Mutating an antibody Fv against a Sulfurimonas DUF2958 protein

The target is a DUF2958 domain-containing protein from Sulfurimonas: MQLMTKELEKIIPAMYSDEDTKLENKTVYTKFFIHNWMWWILEYSKEDRLFFAYVQGQSDELGYVSLDELENLEVNGLRVERDLHFAPTRYGDIKELKC

The starting Fv, with each chain numbered sequentially, is: VH: EVKLEESGGGLVQPGGSMKLSCAASGFKSKILIMDWVRQSPEKGLEWVAEISFIKYSIAIHYAESVKGRFTVSRDDSKSSVYLQMNSLRAEDTGIYYCSGNFNRYWGQGTLVTVSA VL: QVVLTQSPGIMSASPGEKVTITCSASSSVLFFYWFQQKPGTSPKLWIYSISVLASGVPARFRGSGSGTSYSLTISRMEAEDAATYYCQQRDSYPHTFGGGTKLEIK

All structures and binding outcomes here are computational predictions, and none comes from an assay.

For heavy-chain I31V, the predicted change in binding is essentially none. Neither isoleucine nor valine at this CDR-H1 position makes a lasting contact with the target, so the methyl group removed probably has little role in binding. The starting design remains the reference, the best design so far, against which each mutant is judged.

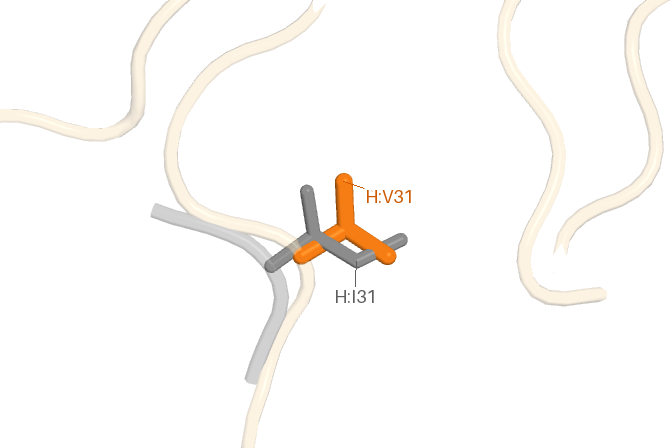
Heavy-chain I31V is shown with the old side chain gray and the new one orange; target residues, blue in close-ups, are too distant to appear. Here and below, any dashes link polar atoms that lie close in one sampled model; a bond that most other predictions lack is treated as absent in the text.

Light-chain S49W is a large predicted loss for binding. In the reference, this CDR-L2 serine hydrogen-bonds to the backbone of target E69 and rests against target L73. The mutant cannot be placed reliably on the target, so its contacts are unknown. A bulky indole probably cannot fit where a small hydroxyl approaches the target's helix so closely.

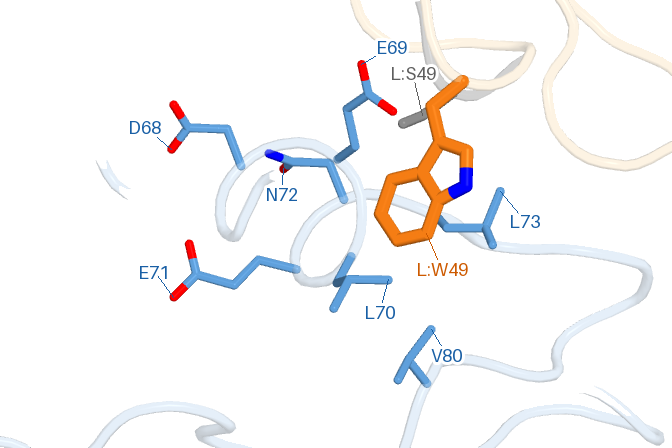
Light-chain S49W is overlaid on the reference pose, beside target E69, L70, N72 and L73.

Relative to the reference, heavy-chain S29Y seems to leave predicted complex formation unaffected. The CDR-H1 serine hydrogen-bonds to target D48, whereas tyrosine lies against target E47 and D48. Heavy-chain K28 also loses its contact with target E47. The new packing may simply offset what is given up, and serine stays.

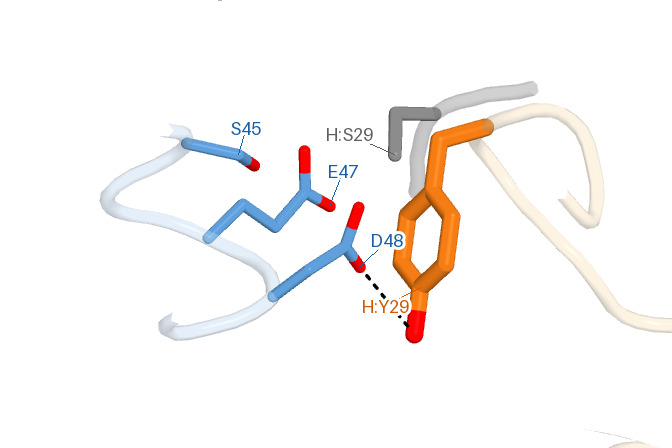
Heavy-chain S29Y is shown with target S45, E47 and D48.

For light-chain D91Y, the computed change in binding is a large decrease. The CDR-L3 aspartate sits against target W37 and Q58, while the tyrosine mutant has no dependable binding geometry. An aromatic ring can pair well with tryptophan, but only given space, and crowding is a plausible explanation here.

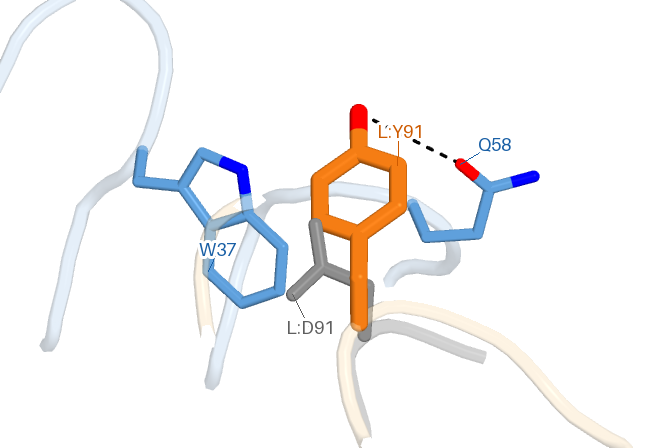
Light-chain D91Y is shown with target W37 and Q58.

Light-chain F31K is a severe loss for modelled binding. This CDR-L1 phenylalanine lies against a hydrophobic patch formed by target W37, W39 and L73. With lysine, no convincing complex emerges. The likely cost is both the missing ring and the need to strip water from a charged group among nonpolar neighbors.

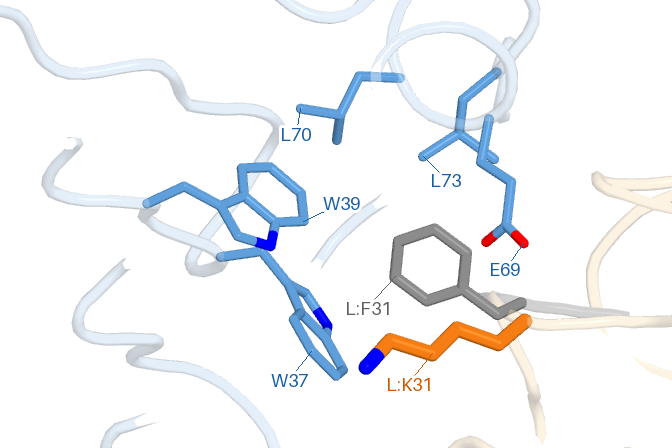
Light-chain F31K is shown with target W37, W39, E69, L70 and L73.

Relative to the reference, light-chain F31V is predicted to strongly disfavor complex formation. The mutant's placement is again uncertain. Valine is nonpolar, so charge cannot be the whole problem at this position. Its short, branched side chain probably cannot reach across target W37, W39 and L73 as the flat phenyl ring does.

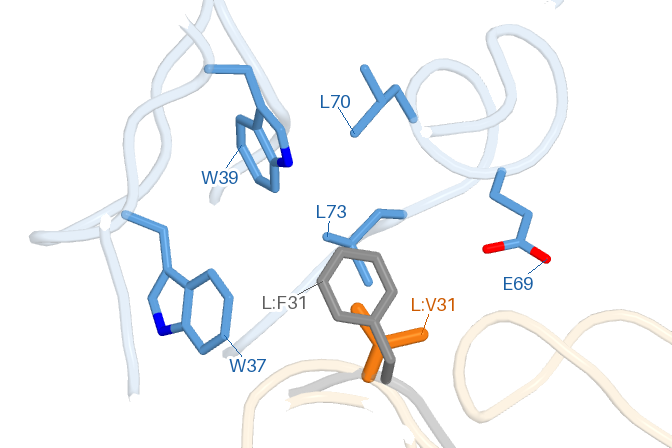
Light-chain F31V is shown with target W37, W39, E69, L70 and L73.

For heavy-chain L32R, the expected change in binding is negligible. The CDR-H1 leucine contacts target M15, Y16 and Y64. Arginine keeps target M15 and Y64, exchanges Y16 for L50, and forms a salt bridge with target D48. Meanwhile, contact with target Y16 passes from heavy-chain K30 to heavy-chain K55. The salt bridge may only repay the cost of desolvating its charges, and leucine is retained.

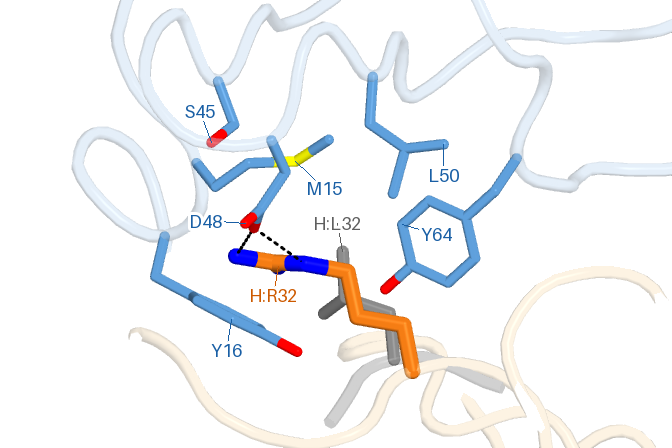
Heavy-chain L32R is shown with target M15, Y16, D48, L50 and Y64.

Light-chain Y48E is a predicted loss for binding. This framework tyrosine leans on target E69, while glutamate finds no lasting partner. The effect spreads: light-chain S49 loses its hydrogen bond to the target E69 backbone, and light-chain S49 and I50 both lose target L73. Repulsion from the acidic target D68 and E69, together with the missing ring, may loosen this whole stretch.

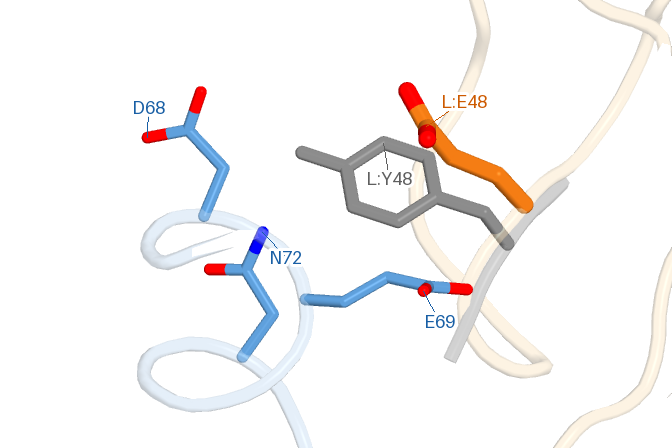
Light-chain Y48E is shown with target D68, E69 and N72.

Relative to the reference, heavy-chain I54L + K55Y seems to leave modelled complex formation about the same. In CDR-H2, leucine keeps isoleucine's contacts with target F52, L62 and Y64 and adds G63. Tyrosine keeps lysine's contact with target E19 and adds target Y16, K26 and F52. Heavy-chain Y56 gains target E19, while heavy-chain K28 loses target E47. The broader contacts do not explain the flat result, and the pair is not carried forward.

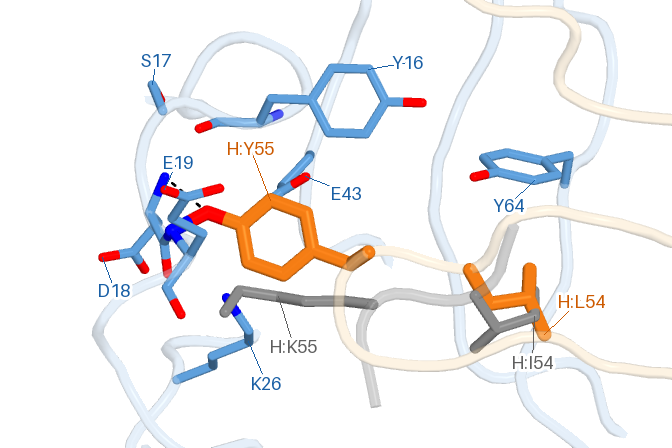
Heavy-chain I54L + K55Y is shown with target Y16, E19, K26, E43 and Y64.

For light-chain F31Y, the predicted change in binding is a steep decrease. Tyrosine adds only a hydroxyl to the ring facing target W37, W39 and L73, yet the mutant has no trustworthy bound arrangement. Taken with lysine and valine, this suggests a snug site that needs a full nonpolar ring and cannot accommodate a polar tip.

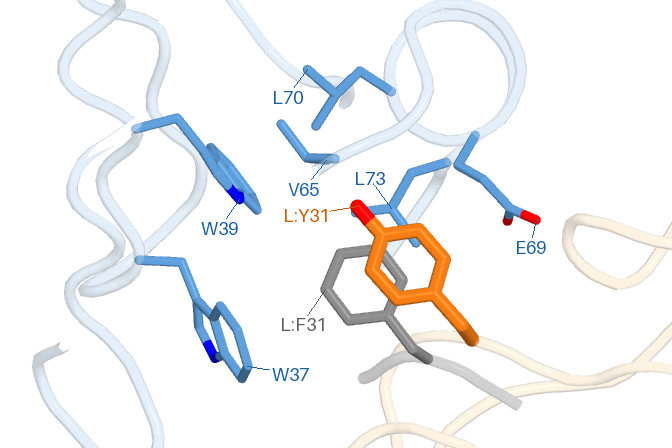
Light-chain F31Y is shown with target W37, W39, V65, L70 and L73.

Heavy-chain I54L alone is a predicted gain for binding. Leucine again adds target G63 to the contacts with target F52, L62 and Y64, and neighboring heavy-chain F53 gains a backbone hydrogen bond to target Y16. Moving the side chain's branch point away from the backbone may let the loop settle closer. Since the earlier pair is neutral, heavy-chain K55Y appears to cancel this benefit. The heavy-chain I54L mutant becomes the reference.

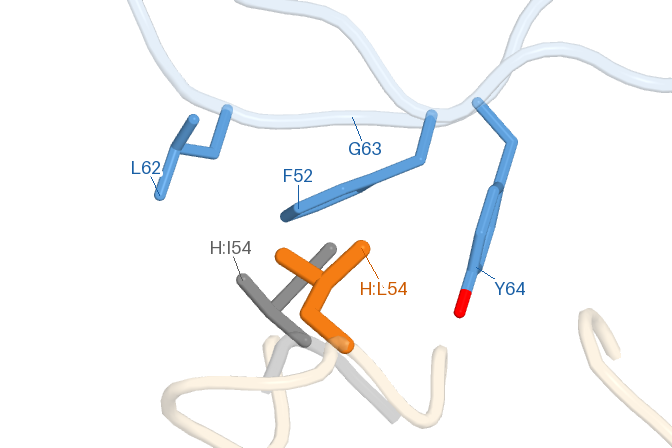
Heavy-chain I54L is shown with target F52, L62, G63 and Y64.

Relative to this reference, heavy-chain K55P is predicted to favor complex formation. In the updated reference, lysine hydrogen-bonds to the backbone of target S17 and D18, touches target E19 and F52, and forms a salt bridge with target E43, but it also lies near the positive target K26. Proline instead nestles against target M15, Y16, E43, F52 and Y64, while heavy-chain Y56 loses its hydrogen bond to the target T21 backbone. Compact packing and a stiffer loop may outweigh the lost polar bonds. Relief of repulsion is unlikely to be the whole reason, because tyrosine also removes the charge. Proline joins the reference.

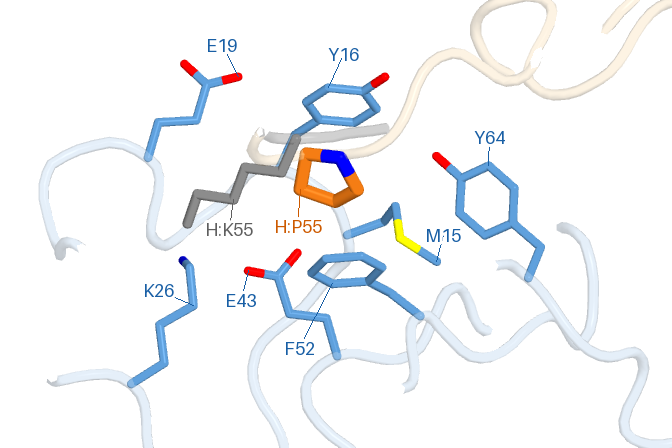
Heavy-chain K55P is shown with target M15, Y16, K26, E43, F52 and Y64.

For heavy-chain S52Q + light-chain L30I, the computed change in binding is an increase. The CDR-H2 serine only grazes target Y64, whereas the longer glutamine lies against it and hydrogen-bonds to its backbone. In CDR-L1, isoleucine keeps leucine's contacts with target W37 and V75 but gives up L73. Elsewhere, heavy-chain K28 gains target E47, heavy-chain I33 gains target L50, and light-chain Y48 gains target D68. The new hydrogen bond is an attractive explanation, but neither mutation is tested alone, so the credit cannot be assigned. Both enter the reference.

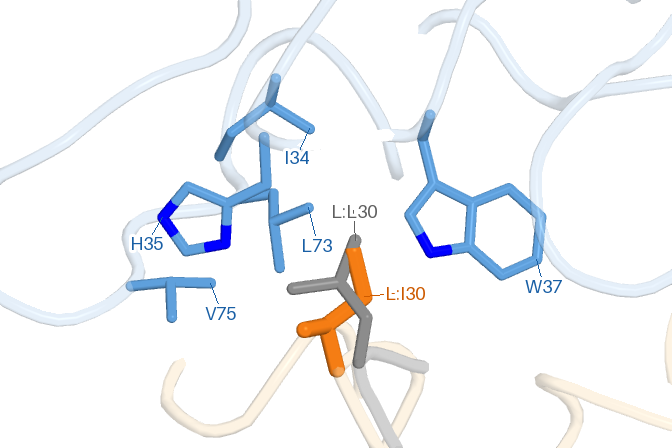
Light-chain L30I is shown with target I34, H35, W37, L73 and V75.

Heavy-chain R104D + light-chain Y93R is a large loss for predicted binding. The CDR-H3 arginine just brushes target D68, and aspartate makes no stable contact. In CDR-L3, tyrosine's marginal contact with target E61 becomes a salt bridge from arginine. However, heavy-chain Q52 loses both its hydrogen bond and its packing with target Y64, and heavy-chain I33 loses target L50. A new acid near target D68 could shift the binder, as could the new salt bridge, and this mutant cannot separate the two. Neither mutation is kept.

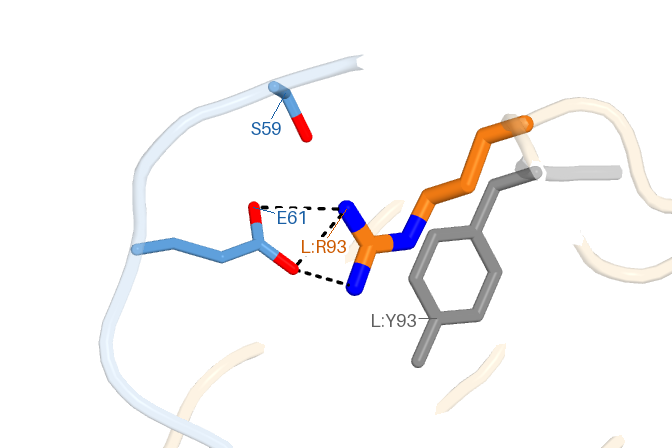
Light-chain Y93R is shown with target S59 and E61.

Relative to the current reference, heavy-chain I31V seems to make no real difference to predicted complex formation. As in the starting design, neither side chain engages the target consistently. The intervening mutations have apparently not drawn this position into the interface, and isoleucine stays.

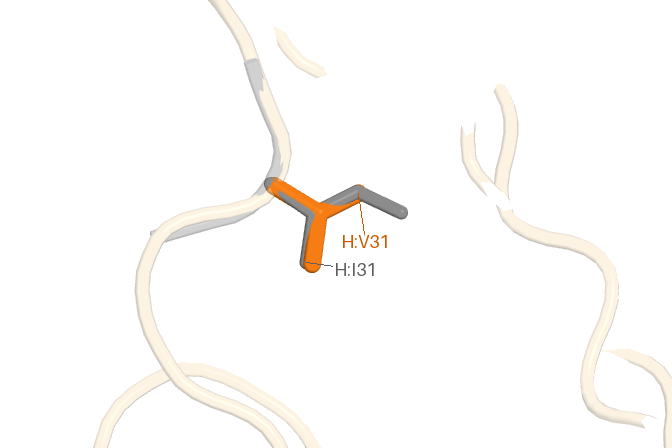
Heavy-chain I31V is shown with no target residue near enough to draw.

Heavy-chain I33V is binding-neutral in the predictions. The CDR-H1 isoleucine touches target L50 and Y64, while the shorter valine reaches only Y64. This position's contact with target L50 therefore appears to contribute little, and the reference is unchanged.

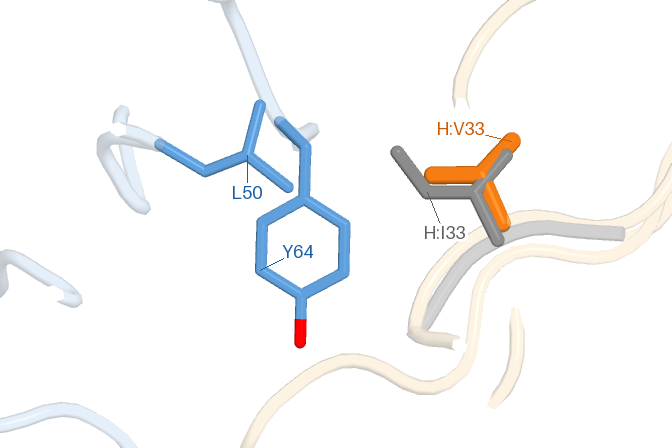
Heavy-chain I33V is shown with target L50 and Y64.

The best design overall carries heavy-chain S52Q + I54L + K55P and light-chain L30I. It is predicted to bind far better than the starting design, and its interface is modelled with confidence.

Its sequence is: VH: EVKLEESGGGLVQPGGSMKLSCAASGFKSKILIMDWVRQSPEKGLEWVAEIQFLPYSIAIHYAESVKGRFTVSRDDSKSSVYLQMNSLRAEDTGIYYCSGNFNRYWGQGTLVTVSA VL: QVVLTQSPGIMSASPGEKVTITCSASSSVIFFYWFQQKPGTSPKLWIYSISVLASGVPARFRGSGSGTSYSLTISRMEAEDAATYYCQQRDSYPHTFGGGTKLEIK

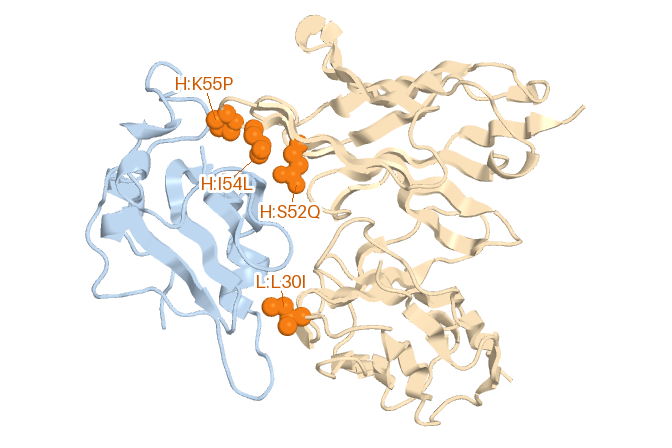
The whole final complex is shown with the target pale blue, the binder pale orange and the side chains that differ from the start as orange spheres.

The predictions favor a binder that fits closely against two largely hydrophobic areas of this target. The first, around target Y16, L50, F52, L62 and Y64, is covered by CDR-H2 with support from heavy-chain L32 and F102. Here the preferred side chains are leucine at heavy-chain 54 and compact, rigid proline at heavy-chain 55. Heavy-chain Q52, F53 and Y56 add hydrogen bonds involving backbone atoms, although the glutamine is favored only as tested, together with light-chain I30.

The second area, around target W37, W39 and L73, appears to need phenylalanine at light-chain 31, where charged, shorter and hydroxyl-bearing replacements all sharply reduce predicted binding. Beside it, the predictions favor keeping the small serine at light-chain 49 and the tyrosine at light-chain 48 against target E69. They argue against bulky aromatics at light-chain 49 and 91, an acid at light-chain 48, and the pairing of heavy-chain D104 with light-chain R93. Heavy-chain 29, 31, 32 and 33 tolerate the mutations tried without benefiting. Across these mutants, close fit appears to be a better guide to predicted binding than a larger side chain or an added salt bridge.